# Fitting an antibody Fv to an EfeO-type cupredoxin-like domain

This site asks a binder to cover leucine, phenylalanine and proline side chains while accommodating the acidic groups among them, which are costly to strip of water. It belongs to an EfeO-type cupredoxin-like domain-containing protein from Azospirillum. All structures and outcomes here are computed predictions, and none comes from an assay.

Target sequence: MSAAASPTLAGDDPSFIIEFNDGTMSPQRLEVPADTRFELRLVNKGRTPAEFESLPLRKEKVLAPESESFMVIKGLDPGEYPFFDDFHPEAPPAVLVAK

Starting Fv: VH: EVQLQESGPSLVKPSQTLSLTCSVTGDSVTRNYWSWIRKFPGNKLEYMGYIGVLGETSYHPSLKSRISITRDTSKNQYYLQLNSVTTEDTATYYCARFSFDYWGQGTSVTVSS VL: DIVLTQSPATLSVTPGDSVSLSCRASQSIDEKLHWYQQKSHESPRLLIKYASYLMSGIPSRFSGSGSGTDFTLSINSVETEDFGMYFCQQKINGQYTFGGGTKLEIK

Predicted complex (target, then binder):
Amino acid sequence: MSAAASPTLAGDDPSFIIEFNDGTMSPQRLEVPADTRFELRLVNKGRTPAEFESLPLRKEKVLAPESESFMVIKGLDPGEYPFFDDFHPEAPPAVLVAK
Amino acid sequence: EVQLQESGPSLVKPSQTLSLTCSVTGDSVTRNYWSWIRKFPGNKLEYMGYIGVLGETSYHPSLKSRISITRDTSKNQYYLQLNSVTTEDTATYYCARFSFDYWGQGTSVTVSS
Amino acid sequence: DIVLTQSPATLSVTPGDSVSLSCRASQSIDEKLHWYQQKSHESPRLLIKYASYLMSGIPSRFSGSGSGTDFTLSINSVETEDFGMYFCQQKINGQYTFGGGTKLEIK
């Protein structure tokens, strides 16, 4: 009796990474597909809390030190979607670019 | 090292337009979000609105018909314009970086005949 | 619209006392509540983000707790420099509401 195989490639969302490190965010400009559901993986490499916050996306996620999280973003219209780390306001805002 | 400083008139007559300037040093008005807040007599704080990285604005609903926030990137300043003021607009006005980690010193504005 | 209700309006204490300040939201805001201090003749200062995260440089006698609708700012052993106004604030999608404030004053 073979176990039913799960589709390993079908339906997987594209995944993108944003890294936070005690007042830095990388990349500063992240291209994502427009009109497509995708996953953002949020990685805090710093020793202080960080936050992904985007006003146009209406999303925020707090990250404990040295932690990871993720969120799913439902299809975005083409355009720019700034985001910032409210725990480190000295860090310049970065941007998601939906194309 | 970020510093904000409000400037403008301390007295405005009813029905006139209140215009204030926030001068920013140590950061850029195009690289962050910048807000206006006011504190009424009696110590109540009211968030008024912001201007963002792309020049986009968002305003408190109670002010939406009367408020405008703009910026001048060459001077590294942003501005508050509040139309048709009444005595109820008498307050101390603050500019602040959106995270509220840096505030100006505040400027007292009285609306009176 | 979310309304934040702070109580008591005034709290009179002697230095060394421990106190708790209350903030209640009209609907759940999860942990998205922030605390500010404003001393006389100063601009507001951010103390705590997200109900319980103490900002760098803020004394450890300050702490915050709560989630949903009920939030508390605690000051363990009040010092003379702590007297002033305390505001809670929520921010969701660029819309902000401040509570009415609690005045902490010397008895």

Numbering is sequential along each chain rather than by an antibody scheme. Binder residues are marked VH or VL, and unmarked residues are the target's. Each step is made on the current lead and compared with it, and only improvements carry forward.

## VL CDR2 and the Phe87 patch

Step 1. Against the target, arginine in place of VL Tyr53 makes for a worse predicted binder. The tyrosine lies against Pro49, Val62 and Phe87. Arginine gives up Val62, and VL Tyr50 loses its hydrogen bond to Glu60. A flexible, charged side chain probably suits this nonpolar patch less well than a ring.

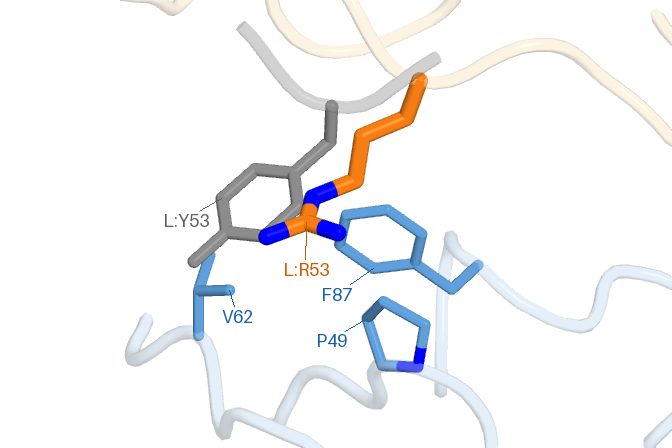
Arginine (orange) in place of VL Tyr53 (gray), with the target's Pro49, Val62 and Phe87 in blue. Each close-up shows one of several predicted models, with close polar atoms joined by dashes; some don't hold up in repeat predictions, and the text doesn't count them.

## The target's proline-rich loop and its neighbors

Step 2. Here is the call for tryptophan in place of VH Asn32: predicted binding is flat. Asparagine, in CDR1, touches Pro93, and the indole extends that contact to Phe84 and Pro89. VL Lys49 also gains a hydrogen bond to the Asp86 backbone, yet the added contacts bring no clear benefit.

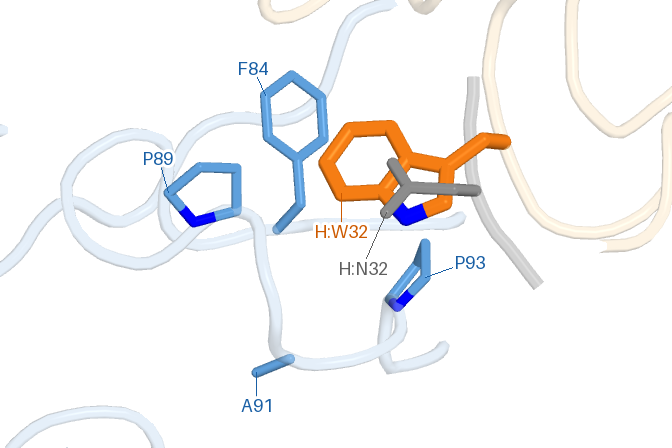
Tryptophan in place of VH Asn32, near Phe84, Pro89, Ala91 and Pro93.

Step 3. If the Fv takes arginine in place of VH Asn32, it is expected to bind more strongly. Packing against Pro93 gives way to hydrogen bonds with the backbone of Pro89, Glu90 and Ala91. A positively charged donor plausibly suits the loop's carbonyl oxygens. This design becomes the current lead.

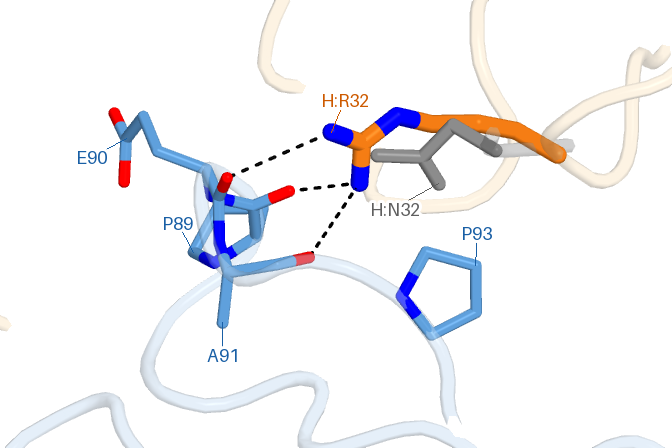
Arginine in place of VH Asn32, near Pro89, Glu90, Ala91 and Pro93.

Step 4. Tyrosine in place of VH Arg31 makes for an essentially unchanged binder in the prediction. Arginine only grazes Pro92 and Pro93, and tyrosine only grazes Pro93, so neither seems to contribute much.

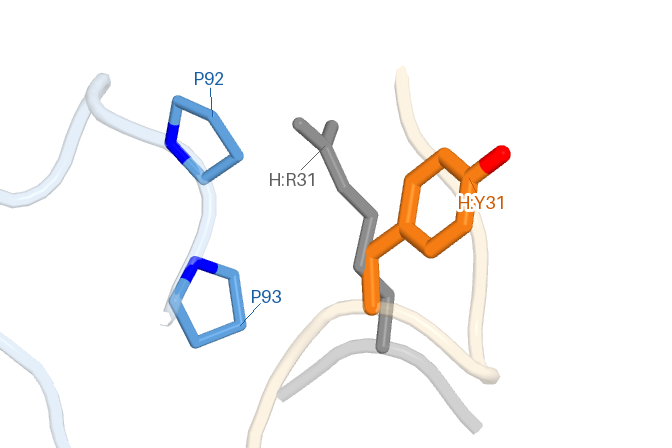
Tyrosine in place of VH Arg31, beside Pro92 and Pro93.

Step 5. The call for glutamate in place of VH Asp101 is that modelled binding stays level. Both acids rest against Pro89, but the longer one comes close to the like charge of Glu90. That repulsion may offset gains elsewhere: Glu90 forms a salt bridge with VH Arg97 and a hydrogen bond with VH Tyr102, and VL Lys32 meets Glu60.

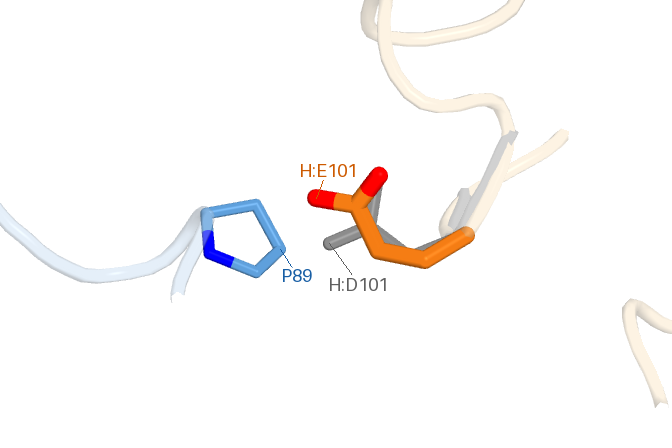
Glutamate in place of VH Asp101, beside Pro89.

Step 6. With lysine in place of VH Arg31, leucine in place of VH Phe98, glycine in place of VH Asp101 and valine in place of VL Lys49, the Fv is predicted to bind less strongly. VH position 31 stays peripheral. Leucine only brushes Leu55, where phenylalanine covers Leu55 and Phe84, and glycine lets go of Pro89. Valine keeps Phe87 but loses the lysine's salt bridge to Asp86. Any of these losses could contribute.

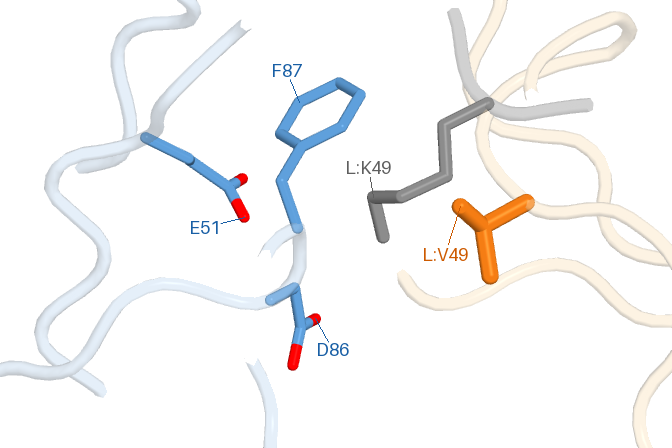
Valine in place of VL Lys49, near Glu51, Asp86 and Phe87.

Step 7. Lysine in place of VH Arg32 gives a binder of about the same predicted strength. Of the arginine's backbone partners it keeps only Pro89, which VH Arg97 now touches too. A positive donor at this loop may matter more than the full set of hydrogen bonds. Arginine stays.

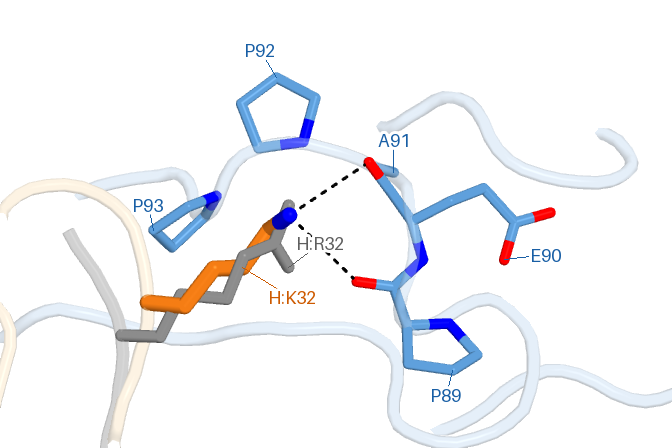
Lysine in place of VH Arg32, along the loop from Pro89 to Pro93.

## The nonpolar patches and their rim

Step 8. For glycine in place of VH Phe98, computed binding is down. The CDR3 ring sits on Leu55 and Phe84, whereas glycine makes no lasting contact. Removing the side chain probably leaves this hydrophobic surface poorly covered and may loosen the loop.

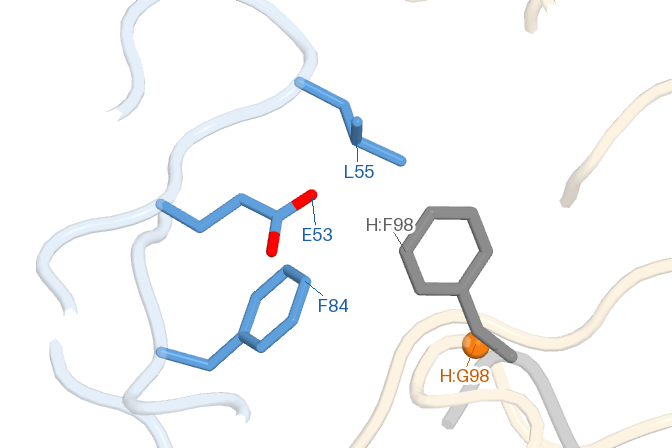
Glycine in place of VH Phe98, near Glu53, Leu55 and Phe84.

Step 9. Given tryptophan in place of VL Tyr53, the Fv is expected to bind about as strongly. Tryptophan holds Pro49 and Phe87 and drops Val62, just as arginine does in step 1. Losing Val62 is therefore unlikely to explain that setback alone, and aromatic character looks more important.

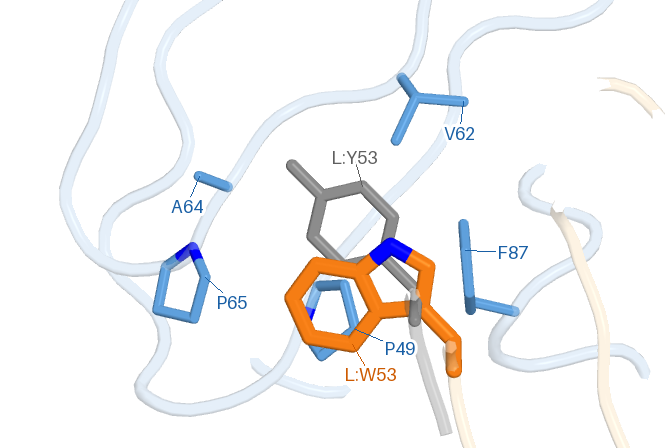
Tryptophan in place of VL Tyr53, among Pro49, Val62, Pro65 and Phe87.

Step 10. Against the target, isoleucine in place of VH Val53 makes for a better predicted binder. In the current lead, this CDR2 valine contacts Pro82, while isoleucine spans Pro82 and Pro93. The extra carbon appears to fill space between the proline rings without introducing a polar group. The mutation is kept.

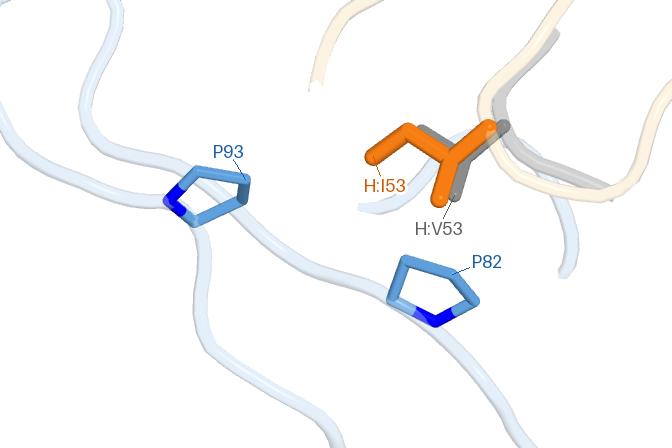
Isoleucine in place of VH Val53, with Pro82 and Pro93.

Step 11. Here is the call for phenylalanine in place of VH Arg31: predicted binding is flat. The ring settles on Pro93, which arginine merely skims, but firmer contact at this rim position seems worth little.

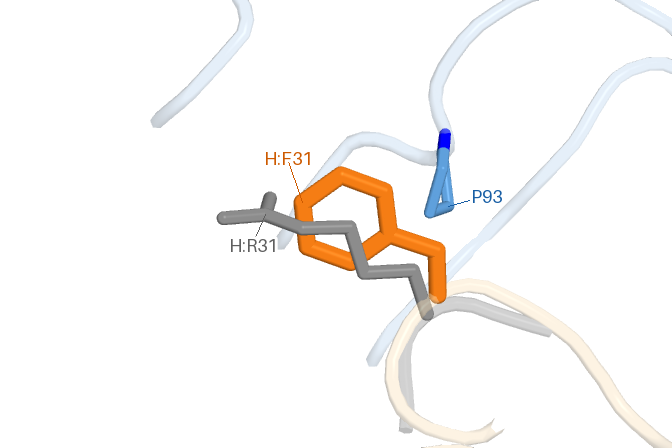
Phenylalanine in place of VH Arg31, beside Pro93.

## Around Leu55 and Phe84

Step 12. If the Fv carries arginine in place of VH Tyr50, it is predicted to bind less strongly. Both side chains contact Leu55, so the contacts alone do not explain the drop. One possibility is the cost of holding a charge against a nonpolar side chain.

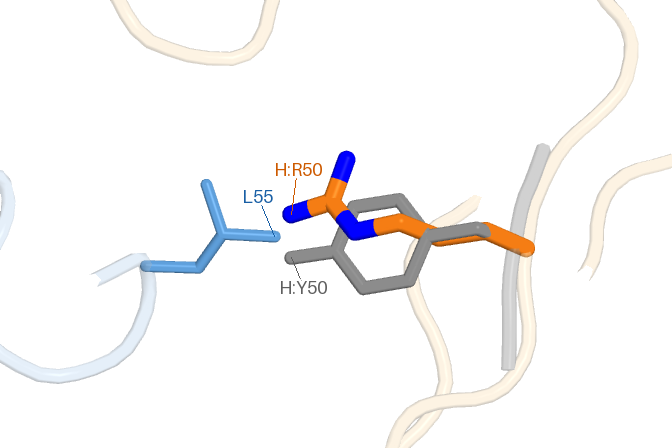
Arginine in place of VH Tyr50, beside Leu55.

Step 13. Aspartate in place of VH Tyr33 leaves predicted binding about unchanged. The small acid still reaches Leu55 but no longer meets Phe84. This ring appears dispensable, perhaps because VH Phe98 covers the same residues. The current lead retains tyrosine.

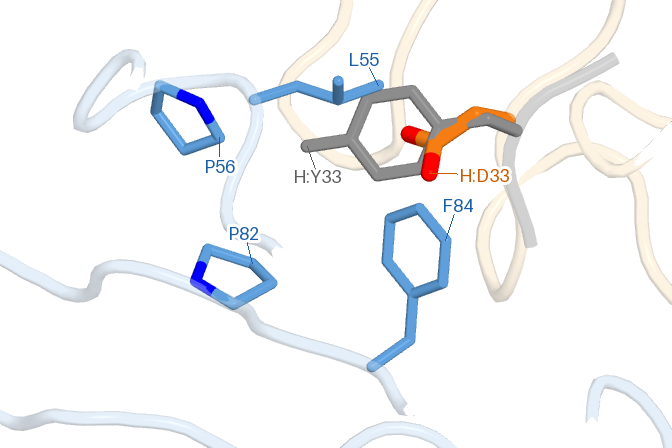
Aspartate in place of VH Tyr33, near Leu55, Pro56, Pro82 and Phe84.

Step 14. The call for tyrosine in place of VH Phe98 is that computed binding is up. The ring remains on Leu55 and Phe84, and VL Lys91 gains a salt bridge to Glu53. The hydroxyl has no evident target partner, so its effect may be indirect. Tyrosine joins the current lead.

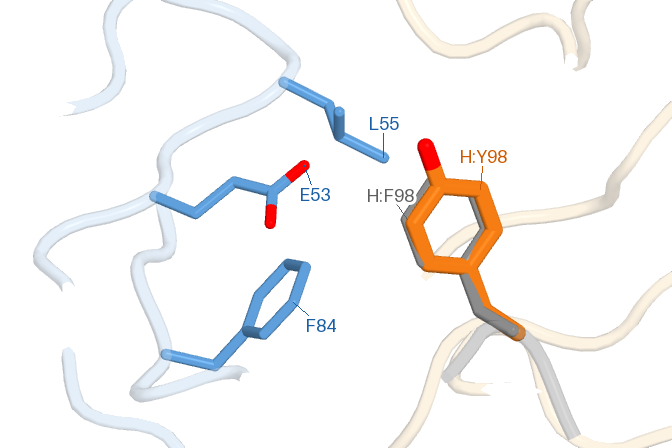
Tyrosine in place of VH Phe98, near Glu53, Leu55 and Phe84.

Step 15. With asparagine in place of VH Tyr33, glutamate in place of VL Met55, glutamine in place of VL Gly94 and alanine in place of VL Tyr96, the Fv is expected to bind more strongly. Where glycine hardly reaches Leu55, the CDR3 glutamine lies against Leu55 and Arg58, hydrogen bonding to Arg58 and to the Leu55 backbone. Asparagine keeps Leu55 and releases Phe84. VL positions 55 and 96 have no stable target contact before or after.

Elsewhere, VL Lys32 pairs with Glu51 and touches Val62, and VL Lys49 hydrogen bonds to the Phe87 backbone. VH Arg32 leaves Pro93, while Glu90 loses both its salt bridge to VH Arg97 and its close approach to VH Asp101. Glutamine offers a plausible explanation, but no variant isolates it. All four mutations carry forward.

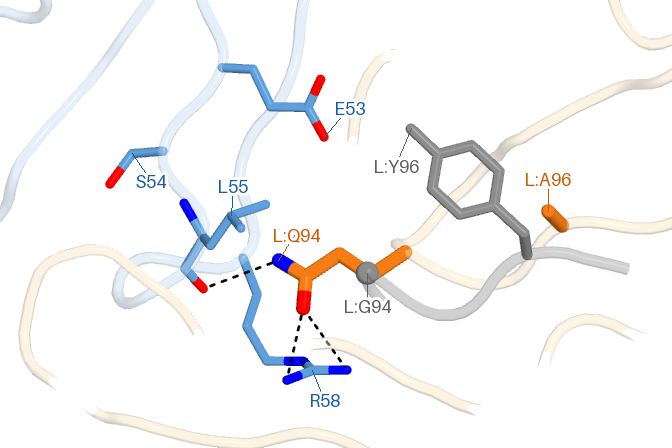
Glutamine in place of VL Gly94 and alanine in place of VL Tyr96, near Glu53, Ser54, Leu55 and Arg58.

Step 16. Leucine in place of VH Tyr98 makes for a worse predicted binder. It retains Leu55 but loses Phe84. A hydrogen bond from VL Tyr50 to the Phe87 backbone and a salt bridge from VL Lys91 to Glu53 appear, yet do not compensate. Together with the glycine result, this suggests that the position needs the breadth of a ring.

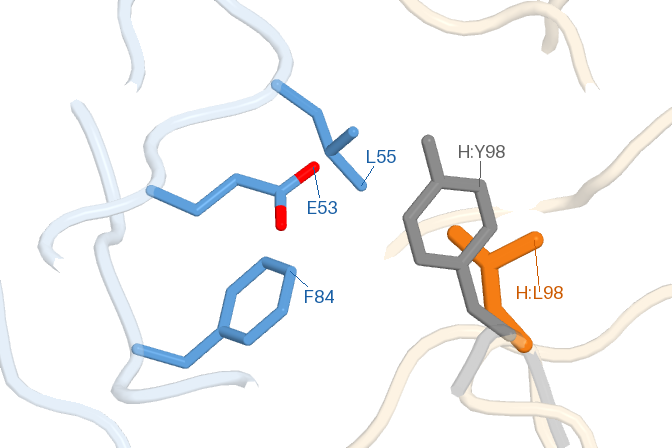
Leucine in place of VH Tyr98, near Glu53, Leu55 and Phe84.

## The Asp86 loop and the Pro82 strand

Step 17. For tryptophan in place of VH Arg31, lysine in place of VH Ser99, tryptophan in place of VL Lys49 and valine in place of VL Tyr53, predicted binding is sharply down. In the current lead, VH Ser99 hydrogen bonds to Asp86 and touches Pro89, both VL residues engage Phe87, and VH Arg31 is peripheral. The variant cannot be placed reliably on the target, so its contacts are unknown and crowding at this loop is only a guess.

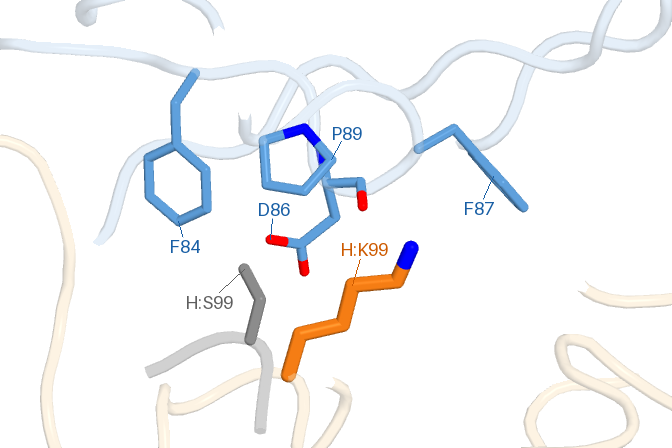
Lysine in place of VH Ser99, near Phe84, Asp86, Phe87 and Pro89.

Step 18. If the Fv takes alanine in place of VH Arg32, tryptophan in place of VH Leu54, proline in place of VH Ser58 and methionine in place of VH Tyr98, it is expected to bind far less strongly. The mutations remove the donor to the proline-rich loop and the ring over Leu55 and Phe84. They also replace a leucine resting on Pro56 and Pro82 and a serine grazing Arg58. The modelled complex is too uncertain to show new contacts, and no single mutation can be blamed.

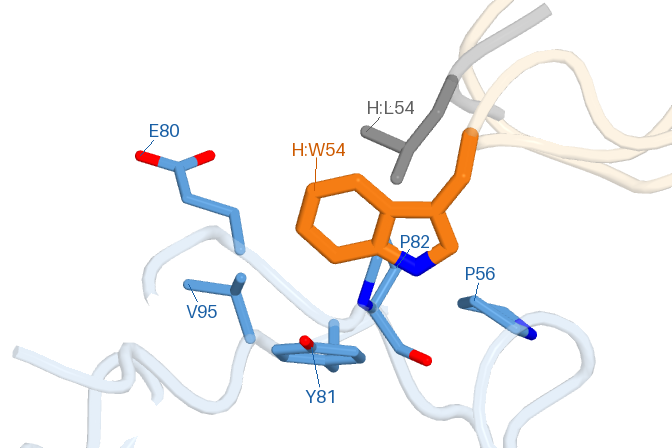
Tryptophan in place of VH Leu54, laid onto the current lead's pose near Pro56, Glu80, Tyr81, Pro82 and Val95.

## The whole interface

The best design is the one from step 15, with a confidently modelled interface and far better predicted binding than the start. It carries VH Arg32, Asn33, Ile53 and Tyr98, together with VL Glu55, Gln94 and Ala96.

Final Fv: VH: EVQLQESGPSLVKPSQTLSLTCSVTGDSVTRRNWSWIRKFPGNKLEYMGYIGILGETSYHPSLKSRISITRDTSKNQYYLQLNSVTTEDTATYYCARYSFDYWGQGTSVTVSS VL: DIVLTQSPATLSVTPGDSVSLSCRASQSIDEKLHWYQQKSHESPRLLIKYASYLESGIPSRFSGSGSGTDFTLSINSVETEDFGMYFCQQKINQQATFGGGTKLEIK

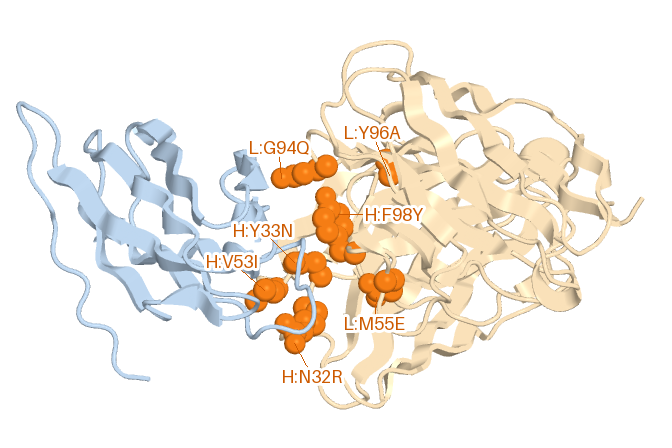
The final complex, with the target in pale blue, the binder in pale orange and side chains that differ from the start as orange spheres.

The predictions favor an aromatic ring at VH 98 across Leu55 and Phe84, with tyrosine the best of those tried. They also favor a positive donor at VH 32 for the proline-rich loop's backbone, isoleucine at VH 53 between Pro82 and Pro93, and rings at VH 50 and VL 53.

Polar partners surround this packing, although none is tested alone. VL Gln94 meets Arg58 and the Leu55 backbone, VL Lys32 pairs with Glu51 and Glu60, VL Lys91 and VH Ser99 engage Asp86, and VL Lys49 holds the Phe87 backbone.

VH 31 and VH 33 appear tolerant, and added aromatic bulk at VH 31 or VH 32 brings no clear gain. The predictions argue against shrinking VH 98, against arginine at VH 50 or VL 53, and against replacing several of these anchoring residues at once.